The target is 2-amino-4-hydroxy-6-hydroxymethyldihydropteridine pyrophosphokinase from Cardiobacteriaceae: MHQHHTWIAFGSNQDQPIQQLLVARNRLAQHSGVTEIKASSLYKTPPWGYEQQPDFYNAVIHYKTNLSPLKLLELLQTIEQEQHRMRTIKNGPRTLDLDILLFDNETLETDLLTLPHPRMHERAFVIQPLTEISPNICIGKYGKAEALLKQLDTSHQTKLKIEYWK

The starting binder is a 75-residue miniprotein: SPYDLLREFVGNFTFFANDPEKQELVVRDIREMILEQFPPEEAERALEAKDRMLALLRAGEVEAARAVAEEYRAQ

Predicted structure:
Amino acid sequence: MHQHHTWIAFGSNQDQPIQQLLVARNRLAQHSGVTEIKASSLYKTPPWGYEQQPDFYNAVIHYKTNLSPLKLLELLQTIEQEQHRMRTIKNGPRTLDLDILLFDNETLETDLLTLPHPRMHERAFVIQPLTEISPNICIGKYGKAEALLKQLDTSHQTKLKIEYWK
Amino acid sequence: SPYDLLREFVGNFTFFANDPEKQELVVRDIREMILEQFPPEEAERALEAKDRMLALLRAGEVEAARAVAEEYRAQ
């Protein structure tokens, strides 16, 4: 039996973004190939320099899975497409982002998928929630999440006290 | 604006239709979000709308609750 550990970033800033994250989390919980281990709090980031952009909501969730990285990617893309089709009117195409951040200690660089996620080490909205649930996790050559967090500007992020998410 | 939170409140409350404990957390959490994010005068108006919407949601009148949110937006 091969059980893997994976960390998935959840994000939305469109069309009831908290509800979109709730639906996506529930959809993953229903899949027999994934088991939720621990979810971060929700975090909010205001629009950077653009007053007409909505606030962005993020979380990171740790899963166990028996899926391969590519099968997991297909599942996440299916969920994104399902939620996009259920929304009636959107200017941009995206209402939900689901990204594989890490998959065990694997390094993968293909046309379809790069692991660790190539820009995660630069993103406070990824590193802060990741550190909340897995402070000692290593991100390839970039070191531990906790150490990276100390180097990132988190002053614009708000950890939300949304209990129905937990 | 509080309108976005009021709209999300309807969706999140109905999402937990079979989980009353989570529904009550949704009610509590939207109050806290409104109080934290908006000035007192705007927050007070939004909370009055929220209370009307909650009464309708508990009575099963989801579309009426959505209409209250739209009345709020129009003012």

The site joins the target's D15–N26 stretch, a loop running into a helix, to its C-terminal segment around I162, E163 and Y164. Binder helix 1 lies along the first stretch and reaches Y164, while helix 2 follows the C-terminal segment. All structures and effects on binding are computed, not measured. Each design edits the best binder so far, called the working design, and is compared with it.

## Design 1

What does E8M do in helix 1? It is predicted to destabilize the complex greatly. Binder E8 rests against target Q16, P17 and I18 and hydrogen-bonds to the backbone of I18 and Q19. With methionine, no reliable pose emerges, probably because it cannot replace the carboxylate as a partner for backbone NH groups.

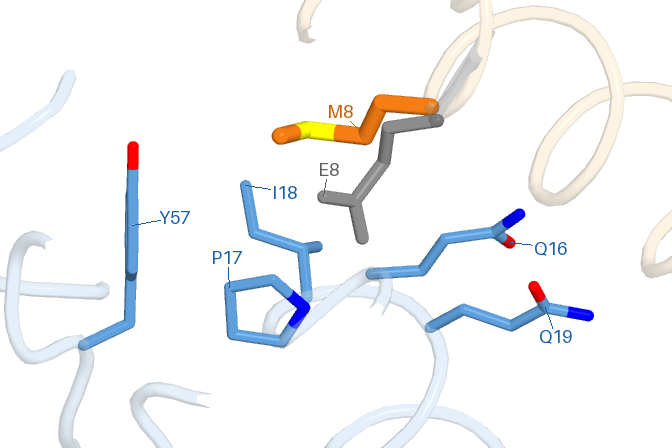
E8M beside target Q16–Q19 and Y57, with the old side chain gray, the new one orange and target residues blue. Only one of the repeated predictions is pictured each time, with dashes for its possible hydrogen bonds; some don't hold up in repeat predictions, and the text doesn't count them.

## Design 2

How does K22E fare in helix 2? It is a far poorer predicted binder, with no dependable placement. Binder K22 lies against target Y164 and hydrogen-bonds to the backbone of Y164 and K166. Lysine can donate to backbone carbonyls, which glutamate would likely repel.

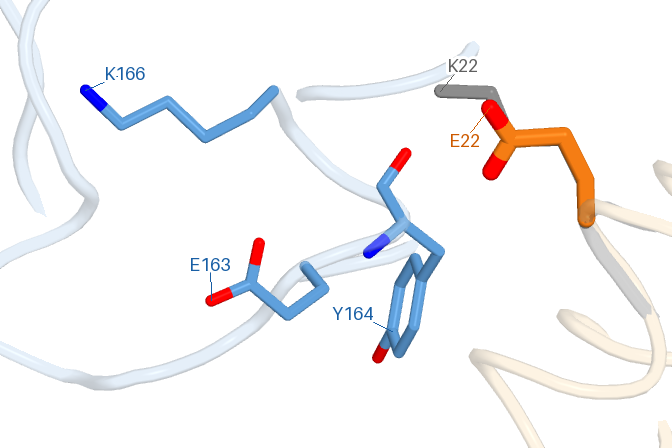
K22E, overlaid on the earlier pose, with target E163, Y164 and K166.

## Design 3

Can helix 1 take F15M? The edit is expected to hurt. The binder's phenylalanine covers L22, V23 and N26 on the target helix, whereas the methionine version has no trustworthy pose. A flexible chain may cover this patch less well than a flat ring.

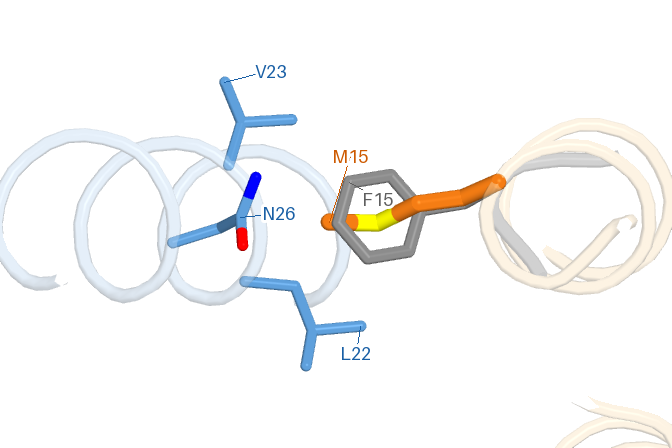
F15M with target L22, V23 and N26.

## Design 4

What follows from R7K in helix 1? It is predicted to stabilize the complex. Arginine's salt bridge to target D15 gives way to lysine lying against target Q16, and binder N12 gains contact with target Q19 and L22. Closer seating of the helix may outweigh the lost charge pair. R7K enters the working design.

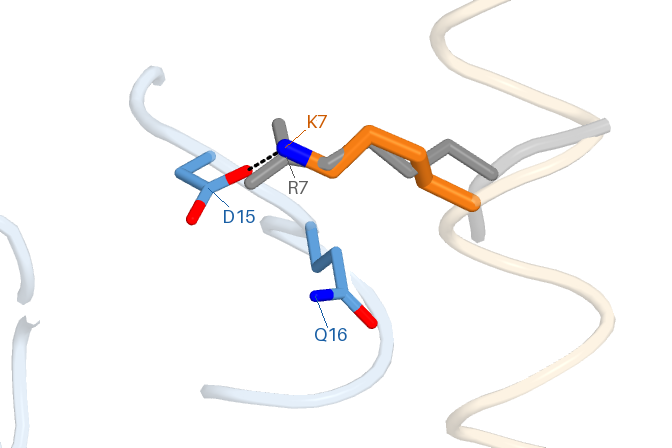
R7K with target D15 and Q16.

## Design 5

What happens when E8K and F15M come together? The pair is expected to hurt badly, and the binder's position becomes uncertain. Both the glutamate that bonds to the target backbone and the ring over target L22, V23 and N26 are gone. F15M alone cost less earlier, suggesting that E8K adds harm, though it is not tested separately.

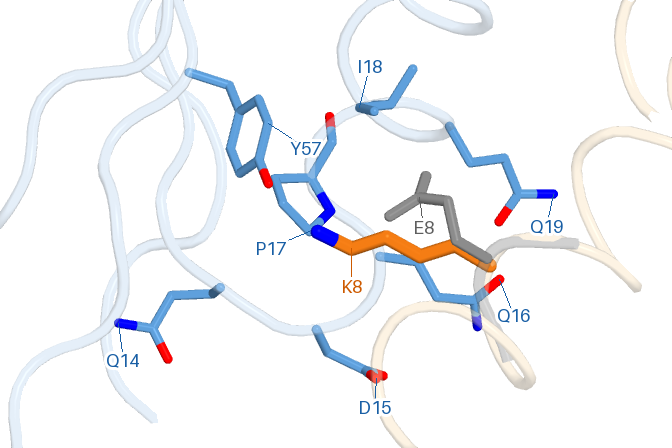
E8K, overlaid on the earlier pose, with target Q14–Q19 and Y57.

## Design 6

How do N12P in helix 1 and L56H in helix 3 perform? Together they make a better predicted binder. Proline gives up asparagine's hydrogen bond to target Y164 and its contact with Q19, but reaches I18 while still touching L22 and Y164. Binder position 56 has no lasting target contact before or after.

Elsewhere, binder E36 gains a salt bridge to target K161, binder G11 shifts its backbone bond from target Q19 to Q16, and binder E8 loses its bond to Q19. A nonpolar residue plausibly suits the surroundings of position 12, but neither edit can be credited alone. Both are carried forward.

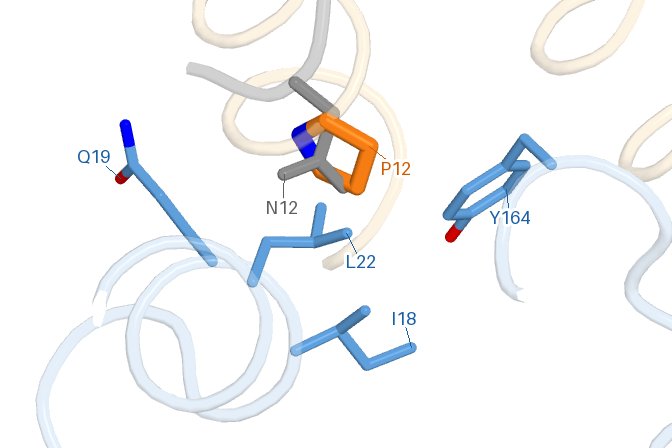
N12P with target I18, Q19, L22 and Y164.

## Design 7

What is the effect of F15V? It is predicted to destabilize the complex. Where phenylalanine covers target L22, V23 and N26, valine only grazes Q19, V23 and N26, and binder P12 loses target I18. Valine seems too short for this patch.

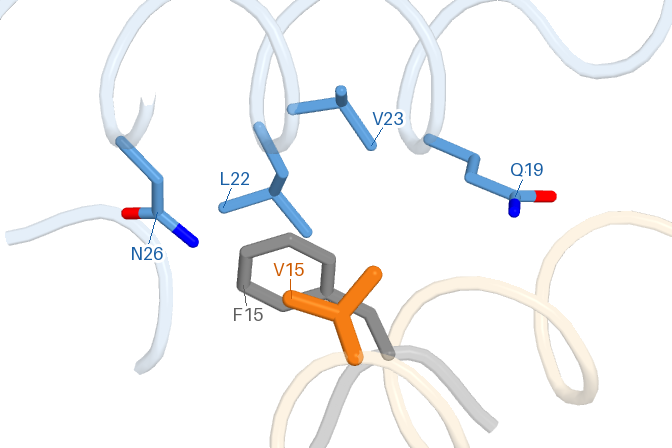
F15V with target Q19, L22, V23 and N26.

## Design 8

How does D29I turn out in helix 2? The result is a much poorer predicted binder, without a credible pose. Binder D29 sits against target I162, E163 and Y164 and hydrogen-bonds to the backbone of the last two. Isoleucine removes a like-charge pairing with E163, but its side chain cannot form those bonds, which probably matter more.

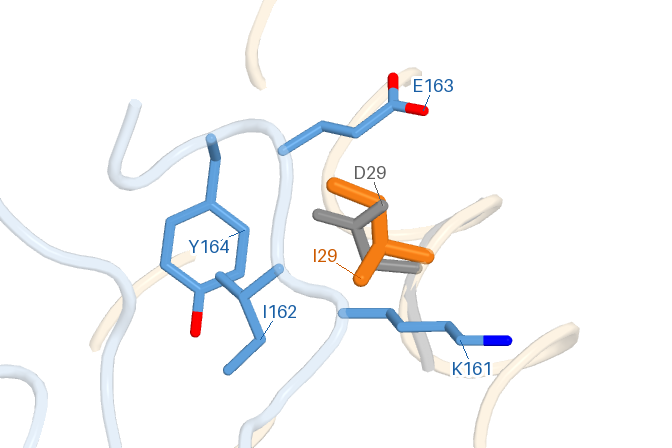
D29I, overlaid on the earlier pose, with target K161–Y164.

## Design 9

And D29E? This edit is expected to hurt severely. Glutamate keeps target I162 and the backbone bond to E163, still near that residue's negative charge, but loses both its contact and its bond with Y164. The salt bridge from binder E36 to target K161 also goes. One extra methylene apparently misplaces the carboxylate.

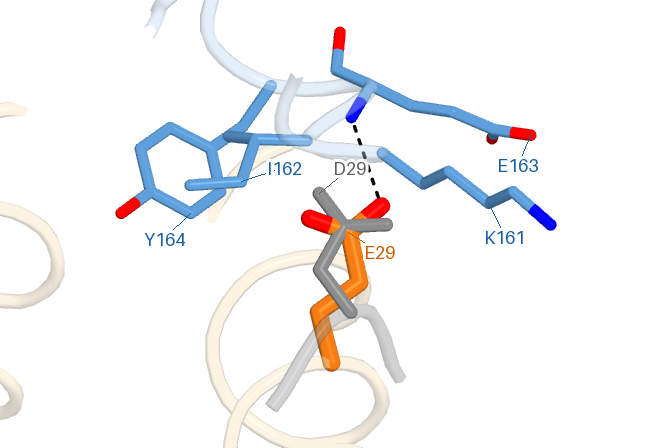
D29E with target K161–Y164.

## Design 10

What does F16Y bring to helix 1? It is predicted to destabilize the complex. Phenylalanine touches both target L22 and Y164. Tyrosine keeps Y164 and adds a hydrogen bond to its backbone, but loses L22, so the nonpolar link across the site may be worth more than the new bond.

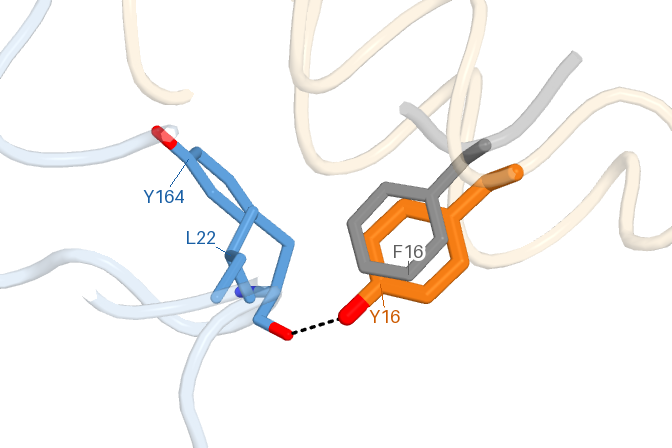
F16Y with target L22 and Y164.

## Design 11

How about F15R? Arginine makes a far poorer predicted binder that cannot be placed with confidence. The ring against target L22, V23 and N26 is replaced by a flexible, charged chain, presumably ill suited to a largely nonpolar patch.

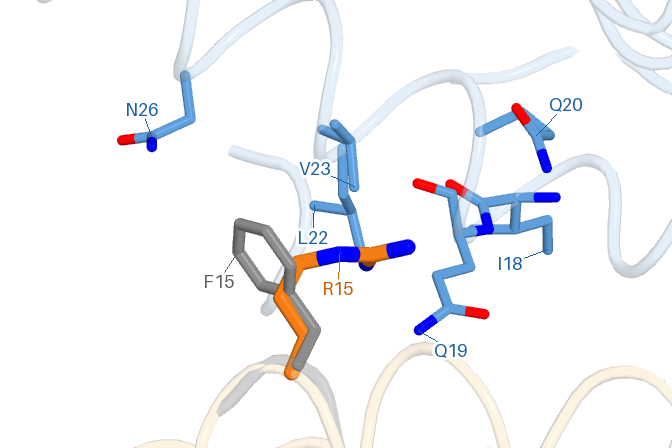
F15R, overlaid on the earlier pose, with target I18, Q19, L22, V23 and N26.

## Design 12

Where does E8F lead? It is predicted to destabilize the complex sharply. The ring retains glutamate's contacts with target P17 and Y57 but loses Q16, I18 and the bond to the I18 backbone. As with methionine, nonpolar bulk seems no substitute for a hydrogen-bond acceptor.

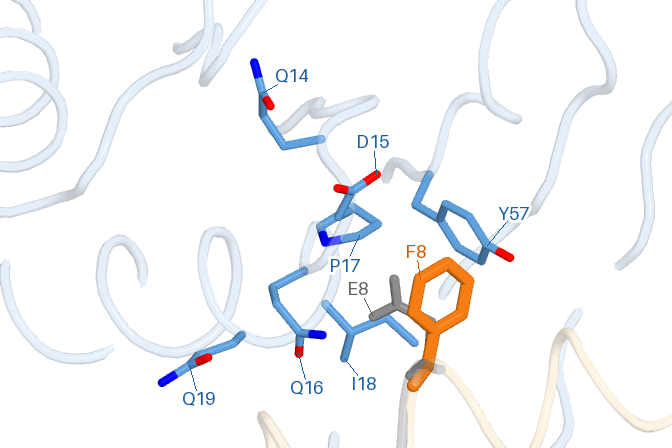
E8F with target Q14–Q19 and Y57.

## Design 13

What comes of D29K? It is expected to hurt a great deal, and no convincing pose is found. Lysine could in principle attract target E163, but it is much longer than aspartate and cannot accept hydrogen bonds from the backbone of E163 and Y164. Fit to that backbone appears to outweigh charge.

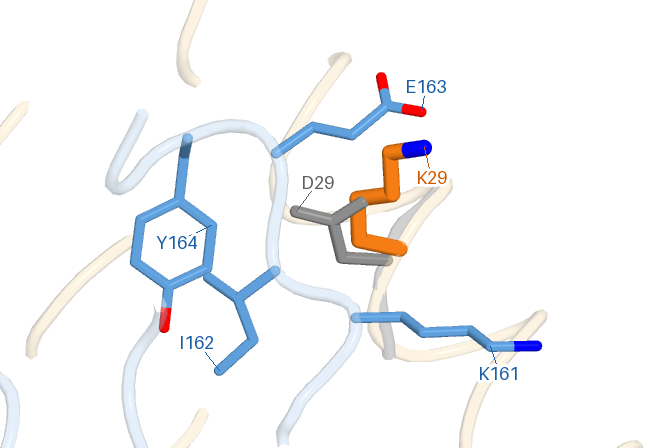
D29K, overlaid on the earlier pose, with target K161–Y164.

## Design 14

How does F15Y do alongside E36R in helix 2? The combination is a poorer predicted binder. Tyrosine keeps target L22 and V23 but loses N26, while arginine turns the salt bridge with target K161 into a meeting of positive charges. Either edit could be responsible.

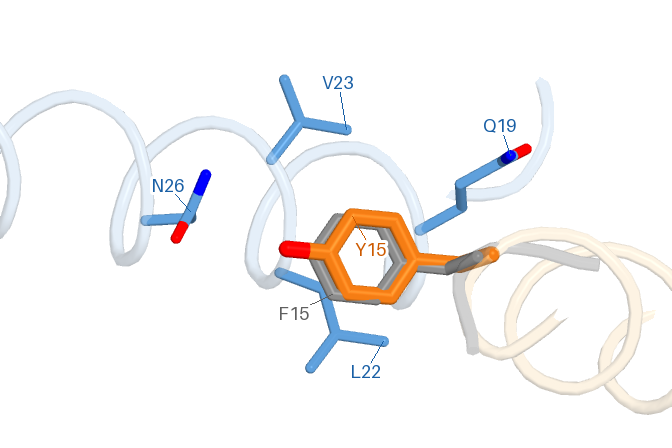
F15Y with target Q19, L22, V23 and N26.

## Design 15

What does D29S do? It is predicted to destabilize the complex. Of aspartate's partners, serine touches only target Y164, and both backbone bonds disappear. Binder P12 loses target I18, although binder E8 and Q37 gain hydrogen bonds to target Q19 and K44, respectively. Serine costs less than the larger replacements, perhaps because it is easier to accommodate.

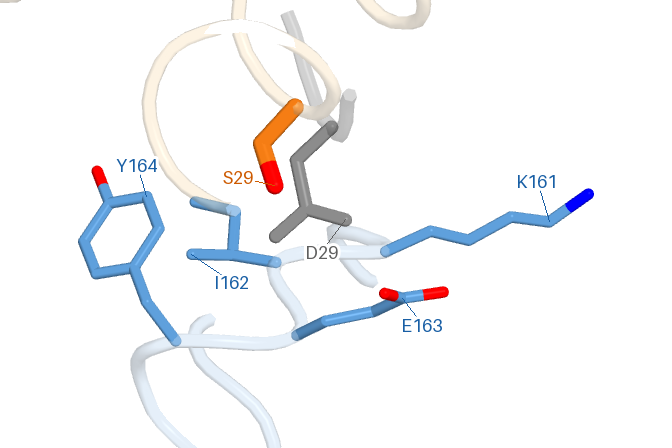
D29S with target K161–Y164.

## Design 16

What about P12L together with R66W in helix 4? These edits are expected to hurt. Leucine keeps target Y164 and gains Q19, but loses proline's contacts with I18 and L22. Binder position 66 only brushes target Q16 with either side chain. Leucine's shape may fit poorly, though tryptophan could share the blame.

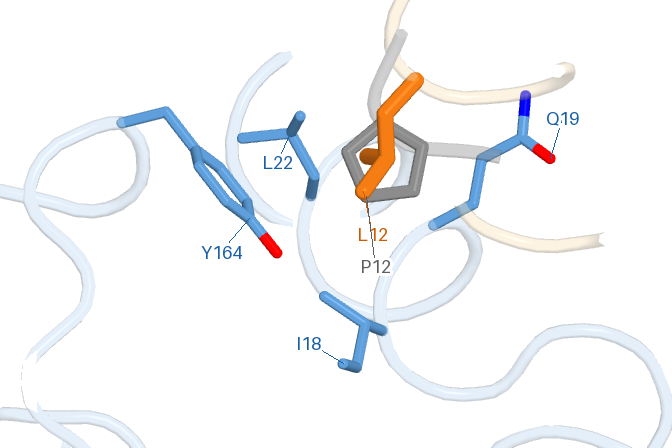
P12L with target I18, Q19, L22 and Y164.

## Design 17

How does P12I compare? Isoleucine gives a better predicted binder. It keeps proline's contacts with target I18, L22 and Y164 and adds Q19. Binder K7 again rests against target Q16, and binder E8 regains its bond to the Q19 backbone, although E8 loses target P17 and binder G11 loses its bond to Q16. Branching close to the backbone may help isoleucine fill this space. P12I joins the working design.

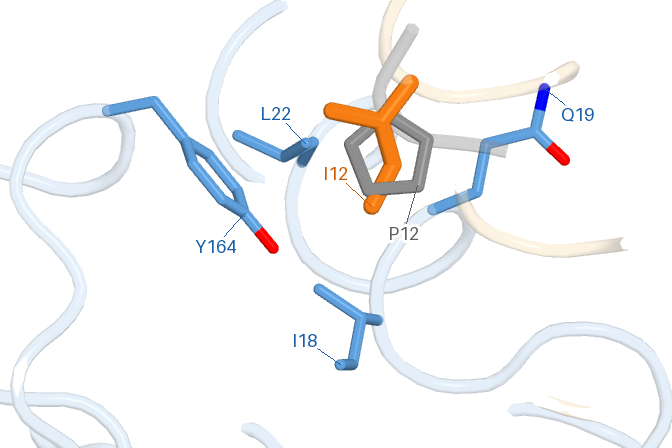
P12I with target I18, Q19, L22 and Y164.

## Design 18

What results from L5M in helix 1 with Q37K in helix 2? The pair is predicted to destabilize the complex. Methionine loses leucine's faint contact with target Y57. Lysine trades glutamine's hydrogen bond to target K44 for a like-charge approach, while gaining a salt bridge to target D55. Binder K7 and D29 also lose backbone bonds to target Q16 and Y164, respectively. Repulsion may contribute, but the edits are not separated.

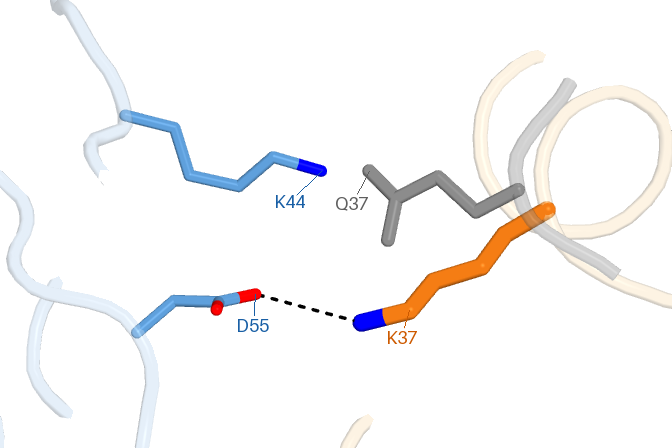
Q37K with target K44 and D55.

## The final design

Design 17 is the best overall, a far better predicted binder than the start, with a confidently modelled interface. Relative to the start, it carries R7K, N12I and L56H.

Its sequence is: SPYDLLKEFVGIFTFFANDPEKQELVVRDIREMILEQFPPEEAERALEAKDRMLAHLRAGEVEAARAVAEEYRAQ

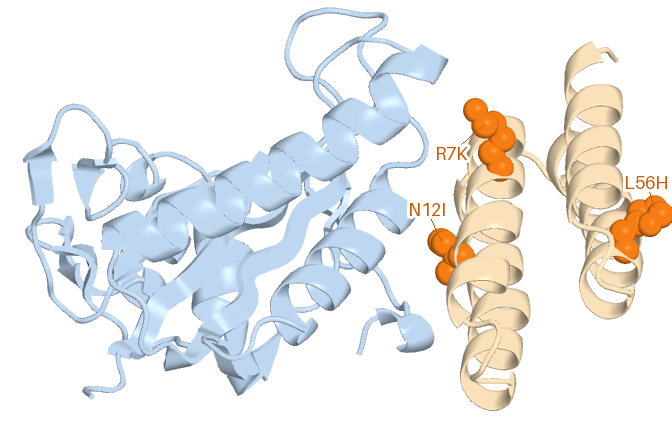
The whole final complex, with the target pale blue, the binder pale orange and side chains that differ from the start as orange spheres.

## What this target wants

The predictions favor a nonpolar core flanked by side chains that bond to exposed target backbone. In the core, binder position 12 does best with isoleucine, touching target I18, Q19, L22 and Y164. Phenylalanine is preferred at binder position 15, over target L22, V23 and N26, and at 16, between target L22 and Y164. Binder L25, V26 and M33 add contact along target I162–Y164, though they are untested.

Around that core, the favored binder residues are E8 for the target's I18–Q19 backbone, D29 for its E163–Y164 backbone, and K22 for the backbone of Y164 and K166. Lysine is preferred to arginine at binder position 7.

The predictions argue against nonpolar replacements at binder positions 8 and 29, a longer acid at 29, charge reversal at 22 or 29, smaller or flexible residues at 15, and a hydroxyl at 16. More tentatively, they disfavor positive charges facing target K44 and K161.